# Designing a nanobody against an eL8/eL30-family protein

The target is a Lactobacillaceae protein containing a ribosomal protein eL8/eL30/eS12/Gadd45 domain; the sequence may represent just one domain.

Target: MTPIQQAEQLLGLARRAGKLTTGEGFVLTAIRDGSAKLVMLASDTAKNTTKTISDKSSFYEVPLSTALTRDQLSNAIGALRSVVAVTDSGFAKKLIKLLT

Starting nanobody: QVQLVESGGGLVQAGGSLRLSCAASGRISSNLVFGWFRQAQGKEREFVATINWRIGSTYYTNSVKGRFTISRDDATNTVYLQMNSLKPEDTAIYYCAARDTYVYRGKLREGDVDYWGQGTQVTVSS

The predicted pose of the binder on its target:
């Protein structure tokens, strides 16, 4: 199983554990308040959303990954989403290790 | 794999500007993070700035914020560092750096760099 496939499985687990925040507005709030430990931004997200999320993530020094497409991210979490924040430090650390 | 070649260094008066270029060649992945480090004589090499090549996000060390701008040109596979309001303490050898990673953290640690350039000297006189 590739590191990408393992990350997809781990995202599914994080979703079921209630450790994901989804939606651009909610993710931006999580970045600002420190609850976002890792942001997963789909690699094919629209330019405006990509800029907004990536600028905020950079400013608040929240790790950001574009390893998954929208289809991959959506399939992993069972919902149509371009961006999710991982809010649990344990899941985030495992995901970062897989993606680095 | 990836080769990085810096240019644009030189001598400049305090308050002046220089633009450094880093031409990247080889197998350029969309997952590359590019950055600049610098090393003053007798000091450890220190982080200056990074850019995420895919999405264009940038990060700067505090001492250069508002004065330096990192940017990229996808058509020429070139990363730039525009250095304005230069100070004598900016004098250093500047190194282009790249890392192949799926995770962008803003700052890039020296030990995490996969590819280094040869360095270009910047000297800022008072």

The target's site combines helical residues T50, S54, D55, S58, I96 and L99 with the E61–A67 loop and terminal T100. All structures and outcomes here are computed predictions, not measurements.

Each candidate modifies the incumbent, the best design so far. Replacements are always in the nanobody, and target residues are labelled as such. Numbering is sequential along each chain, rather than following an antibody scheme.

## Y102F + Y104L

Q: In CDR3, Y102 packs against target I4, A67 and L99, with backbone hydrogen bonds to target S65 and L99. Y104 pairs backbones with target L64. What does Y102F + Y104L do?

A: It is predicted to destabilize the complex, and no reliable pose emerges. Both hydroxyls and one ring disappear, but their effects cannot be separated.

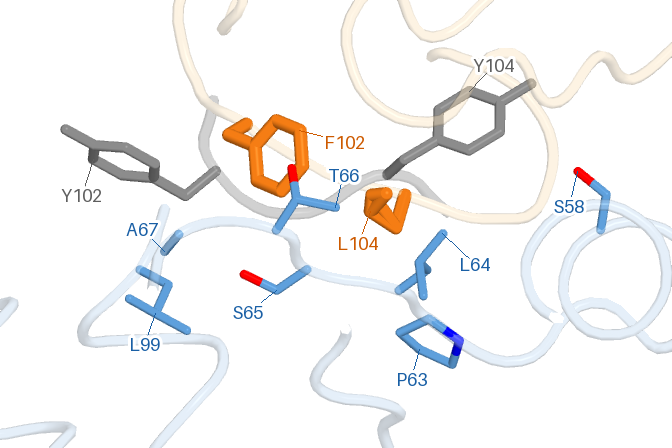
Y102F + Y104L overlaid on the incumbent's pose near target L64, S65 and L99, with old side chains gray, new ones orange and target residues blue. The close-ups each come from a single predicted structure, whose polar contacts are dashed; the text goes by what most predictions agree on, which may be fewer bonds.

## Y102P + Y104F

Q: These tyrosines hold target L64, S65 and L99 through backbone bonds. How does Y102P + Y104F fare?

A: It comes out behind in the prediction, with its placement uncertain. Proline lacks an amide hydrogen and restricts the backbone, which may disturb that pairing.

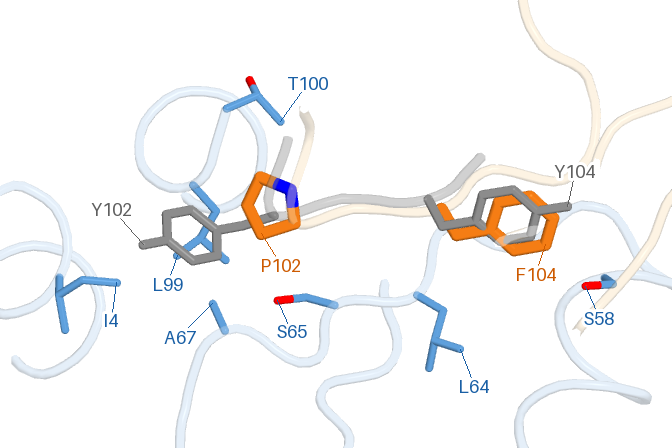
Y102P + Y104F near target L64, S65 and L99.

## R99L + T101L

Q: CDR3's R99 grazes target T100, while T101 grazes target L99 and T100. What follows from R99L + T101L?

A: Predicted binding is worse, without a dependable pose. The original polar residues might support the loop's shape, since their slight contacts explain little.

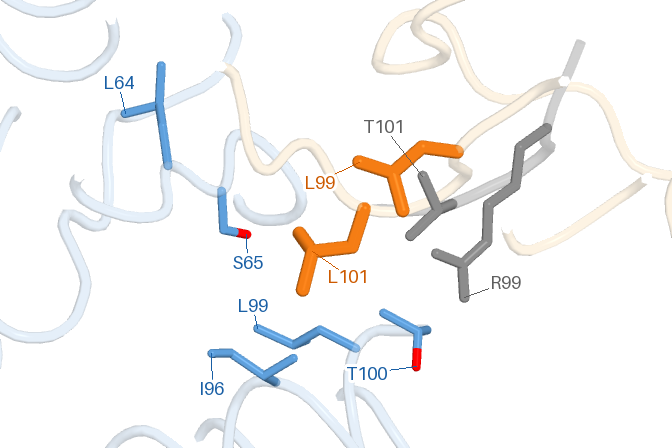
R99L + T101L near target L99 and T100.

## R54Q + Y104T

Q: CDR2's R54 lies against target S43 and hydrogen-bonds to target T66; Y104 pairs with target L64. What about R54Q + Y104T?

A: The candidate falls behind, and the prediction cannot place it confidently. Glutamine shortens the reach and threonine removes a ring; either could matter.

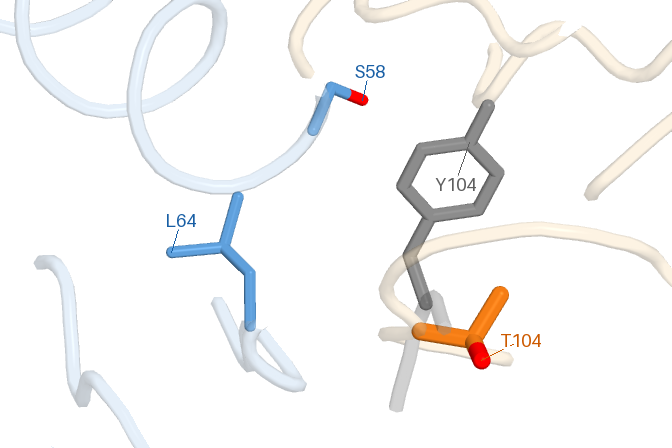
Y104T overlaid on the incumbent's pose beside target S58 and L64.

## R54Y + I55F

Q: Next to R54 and its bond to target T66, I55 rests on target T50 and S54. How does R54Y + I55F compare?

A: It is predicted to bind worse, with no trustworthy pose. Adjacent rings may be hard to accommodate against these small polar residues.

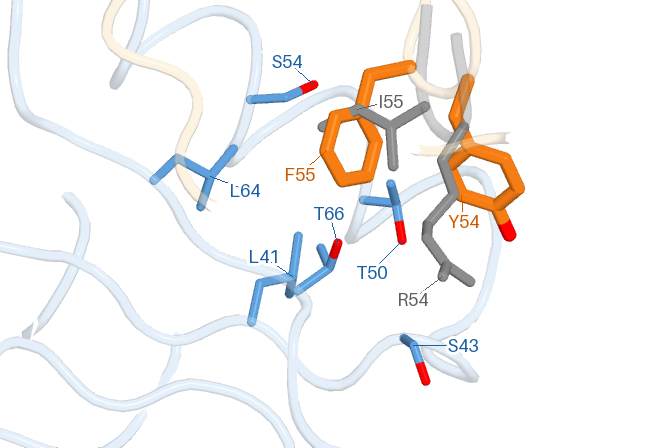
R54Y + I55F near target S43, T50, S54 and T66.

## R54L + Y104T

Q: R54 bonds to target T66, and Y104 to target L64. What happens with R54L + Y104T?

A: The modelled complex is destabilized and its arrangement unresolved. Leucine cannot make arginine's side-chain bond, though the recurring Y104T is also a suspect.

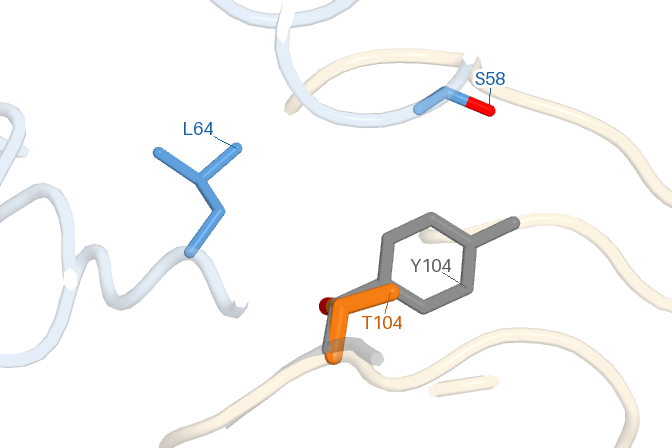
Y104T beside target S58 and L64.

## R54Y + Y59T

Q: R54 touches target S43 and T66, while CDR2's Y59 packs against and hydrogen-bonds to target E61. Where does R54Y + Y59T land?

A: Behind in the prediction, lacking a credible pose. Threonine keeps a hydroxyl but may be too short to reach the glutamate; R54Y could also contribute.

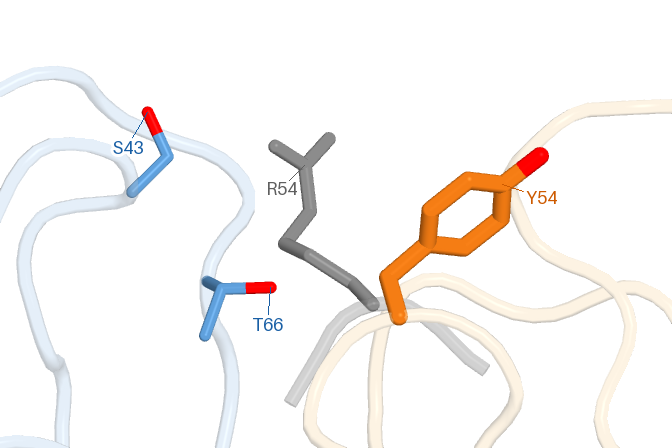
R54Y beside target S43 and T66.

## R54Y + V103M

Q: R54 bonds to target T66, and CDR3's V103 sits against target L99. What comes of R54Y + V103M?

A: This candidate is predicted to bind worse, and its position is uncertain. Methionine is longer and more flexible than valine, but R54Y is common to three setbacks and may be responsible.

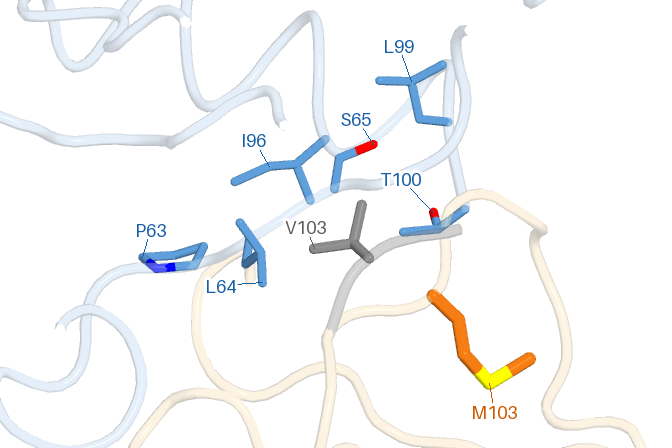
V103M near target P63, I96 and L99.

## I55L + K107R

Q: I55 contacts target T50 and S54; CDR3's K107 has no lasting target contact. What does I55L + K107R change?

A: It is predicted to stabilize the complex and becomes the incumbent. L55 now packs against target T66, while R107 remains unengaged. Leucine's different branching may fit better, although an indirect effect of arginine is possible.

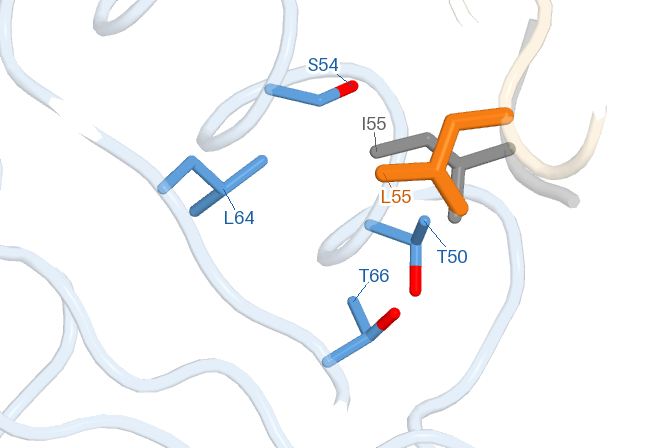
I55L among target T50, S54, L64 and T66.

## S57L + Y102W

Q: CDR2's S57 hydrogen-bonds to target S54, and Y102 spans target I4, S65, A67 and L99. How does S57L + Y102W perform?

A: The prediction is about level, so the incumbent stays. L57 packs against target S54 and S58, and W102 keeps tyrosine's contacts except target I4. T58 loses its backbone bond to target S58, and V103 its contact with target P63. New packing may offset these losses.

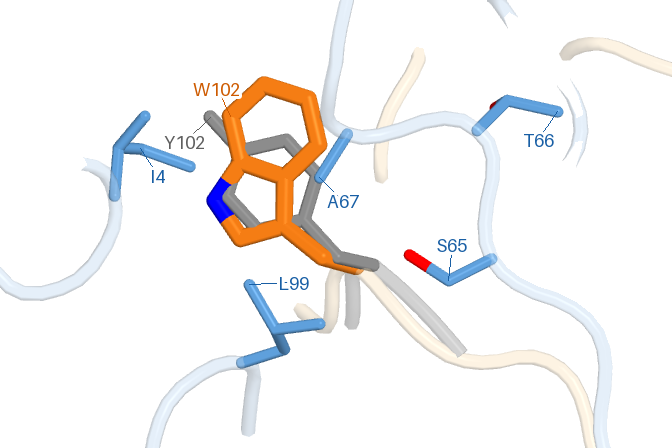
Y102W near target I4, S65, A67 and L99.

## S57P + T58S

Q: In CDR2, S57 bonds to target S54, and T58 makes a backbone hydrogen bond to target S58. What is the effect of S57P + T58S?

A: It is predicted to destabilize the complex, leaving no convincing pose. Proline removes a hydroxyl and may bend the neighboring backbone out of bonding position.

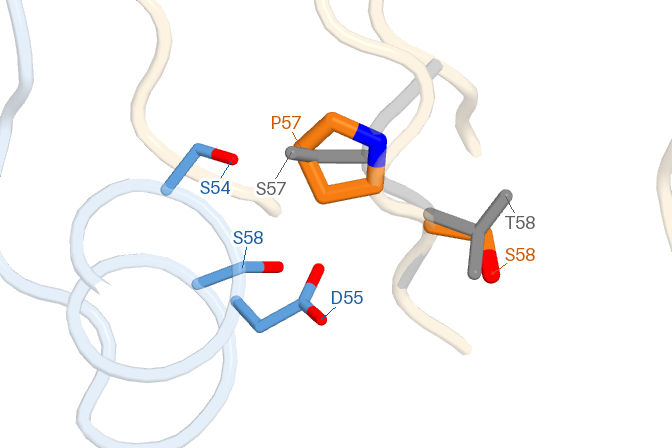
S57P + T58S beside target S54, D55 and S58.

## R54S + L55I

Q: R54 now only brushes target S43 and T66, and L55 packs against target T66. How does R54S + L55I compare?

A: Predicted binding is essentially unchanged, and the incumbent remains. The nanobody's S54 grazes target T66, I55 contacts target T50 and T66, and T58 loses its bond to target S58. Arginine and leucine both appear dispensable in this background.

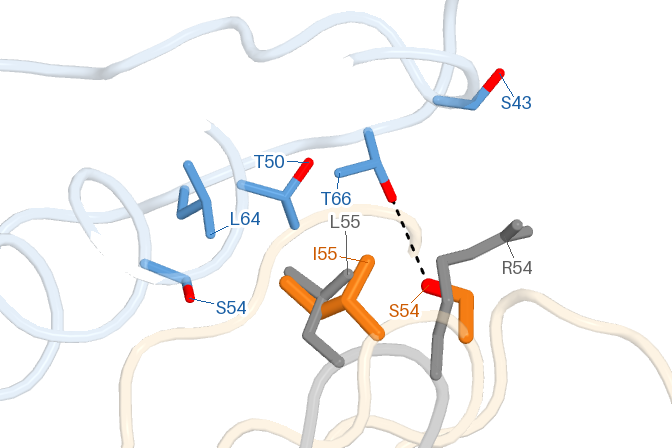
R54S + L55I near target S43, T50 and T66.

## Y102V + G106P

Q: Y102 reaches target I4, S65, A67 and L99, while CDR3's G106 makes no steady contact. What results from Y102V + G106P?

A: It comes out far ahead in the prediction and takes over as incumbent. V102 pairs backbones with target T66 and packs against target A67. P106 meets target S58 and E61. V103 gains target T100 but loses target P63, and S57 loses its bond to target S54.

The smaller valine may let CDR3 settle along the target loop while proline fills unused space. Neither replacement can be credited alone.

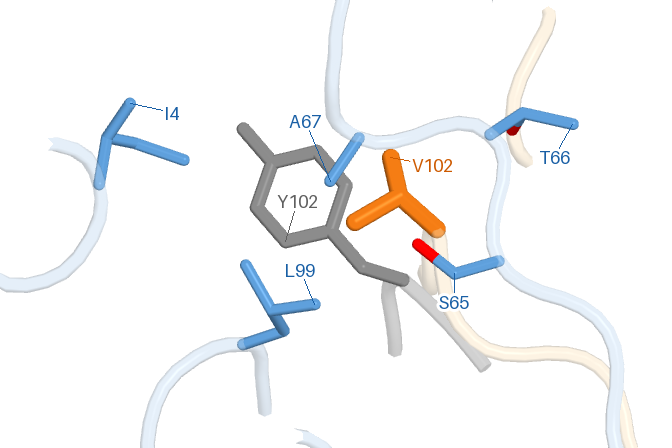
Y102V near target S65, T66, A67 and L99.

## V102T + G111E

Q: V102 engages target T66 and A67; CDR3's G111 has no persistent contact. What does V102T + G111E bring?

A: Worse predicted binding. T102 keeps valine's contacts and adds a hydrogen bond to target L99's backbone, R54 packs against target T66, and E111 stays unengaged. However, V103 loses target T100. The new bond may not repay the cost of burying a hydroxyl, or glutamate may disturb the loop.

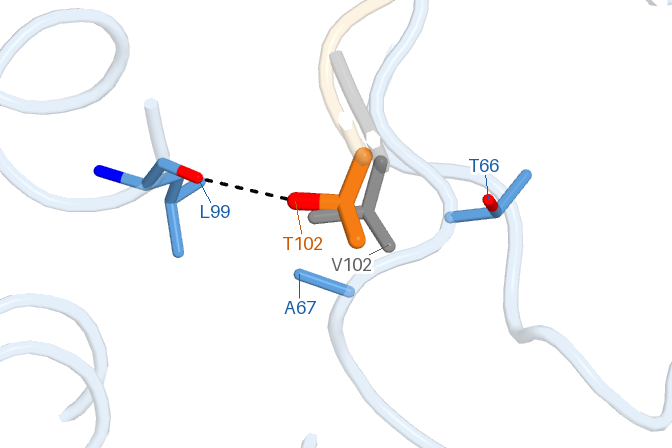
V102T beside target T66, A67 and L99.

## V102Y + Y104W

Q: V102 and Y104 pair backbones with target T66 and L64, respectively. How does V102Y + Y104W fare?

A: It is predicted to destabilize the complex greatly. Y102 returns to bonding with target S65 and L99, abandoning target T66. W104 keeps its backbone bond, packs against target L64 and bonds to target S58; S57 bonds to target S54 and D55. Despite these additions, the larger rings may force a less favorable fit.

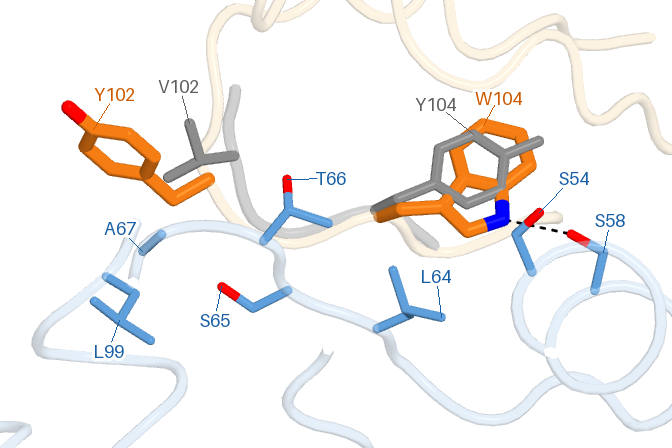
V102Y + Y104W near target S58, L64, T66 and L99.

## V102S + Y104W

Q: V102 also packs against target A67, while Y104 adjoins target L64. What happens with V102S + Y104W?

A: The candidate drops far behind in the prediction. S102 keeps the target T66 pairing and bonds to target L99's backbone, but loses target A67. W104 engages target S58 and L64, and S57 bonds to target S54 and D55. T58 loses its bond to target S58, and V103 leaves target T100. Tryptophan, shared by both large setbacks, may be too bulky, though it is never tested alone.

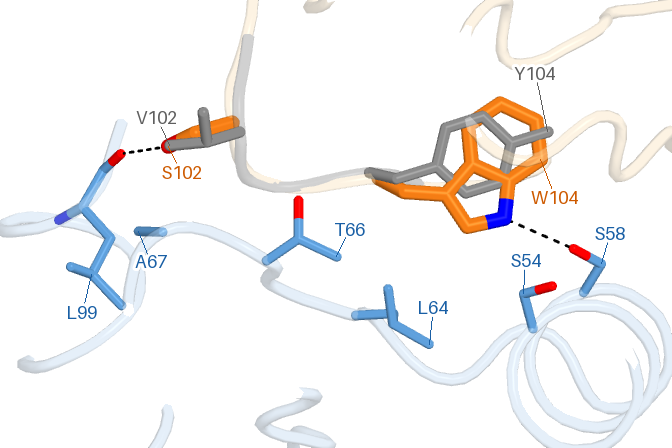
V102S + Y104W near target S58, L64, T66 and A67.

## T58I + R105G

Q: T58 has a backbone bond to target S58, and CDR3's R105 lightly touches target P63 and I96. What about T58I + R105G?

A: It is predicted to bind worse. I58 only skims target S58 and G105 has no steady contact, although V102 gains a backbone bond to target S65. The lost CDR2 bond or glycine's flexibility could be responsible.

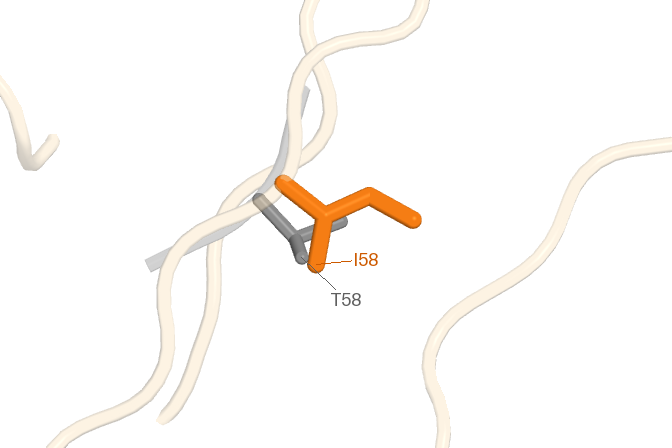
T58I, with no target residue near enough to draw.

## S30D + P106A

Q: CDR1's S30 makes no steady contact, while P106 rests against target S58 and E61. Where does S30D + P106A land?

A: Ahead in the prediction, making it the incumbent. A106 preserves proline's contacts and D30 stays unengaged, so contacts do not explain the gain. Proline's ring appears unnecessary here.

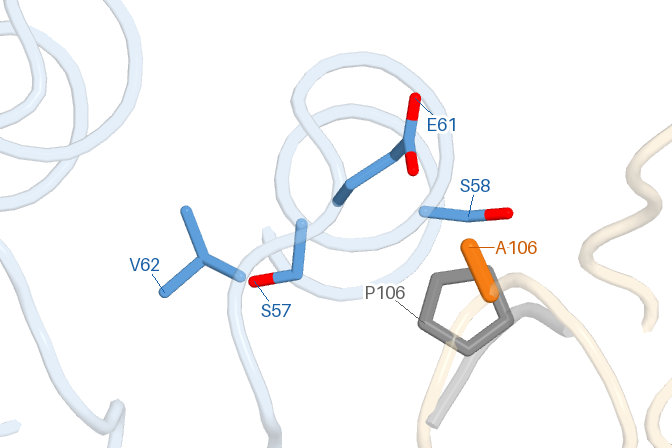
P106A beside target S58, E61 and V62.

## V102T + R105G

Q: V102 holds target T66 and A67, and R105 grazes target P63 and I96. What does V102T + R105G do?

A: It is predicted to bind far worse. T102 retains valine's contacts and L55 gains packing against target T66, but G105 makes no steady contact and V103 again loses target T100. Both replacements featured in earlier setbacks, so added polarity and loop flexibility may compound.

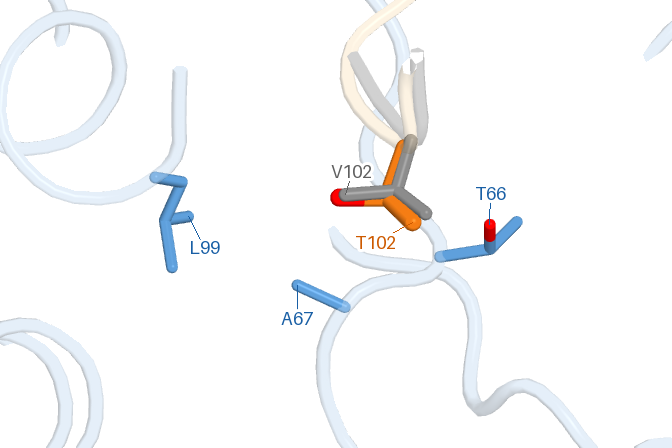
V102T near target T66, A67 and L99.

## The resulting design

The best design carries S30D + I55L + Y102V + G106A + K107R. It comes out far ahead of the start in the prediction, with a confidently modelled interface.

Final nanobody: QVQLVESGGGLVQAGGSLRLSCAASGRISDNLVFGWFRQAQGKEREFVATINWRLGSTYYTNSVKGRFTISRDDATNTVYLQMNSLKPEDTAIYYCAARDTVVYRARLREGDVDYWGQGTQVTVSS

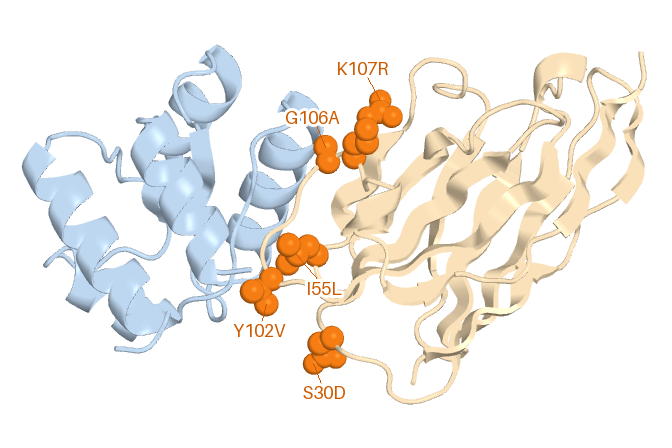
The final complex, with the target pale blue, the nanobody pale orange and changed side chains as orange spheres.

## What this target wants

The predictions favor a CDR3 that pairs backbones with the target loop: V102 with target T66, and Y104 with target L64. They prefer a compact, nonpolar side chain at nanobody position 102, against target A67. V103 covers target I96, L99 and T100. Tyrosine suits position 104, packing against target L64 and T66 and hydrogen-bonding to the latter. A small residue at 106 fits against target S58 and E61.

In CDR2, the favored design places aliphatic L55 and small S57 against target S54, keeps T58's backbone bond to target S58, and uses Y59's ring and hydroxyl to engage target E61.

The predictions discourage serine or threonine at nanobody position 102, tryptophan or threonine at 104, glycine at 105, tyrosine at 54, and proline at 57 or 102. Every replacement comes paired with another, so these preferences are inferences. Extra hydrogen bonds repeatedly accompany worse predicted binding, suggesting that the fit of the whole loop matters more.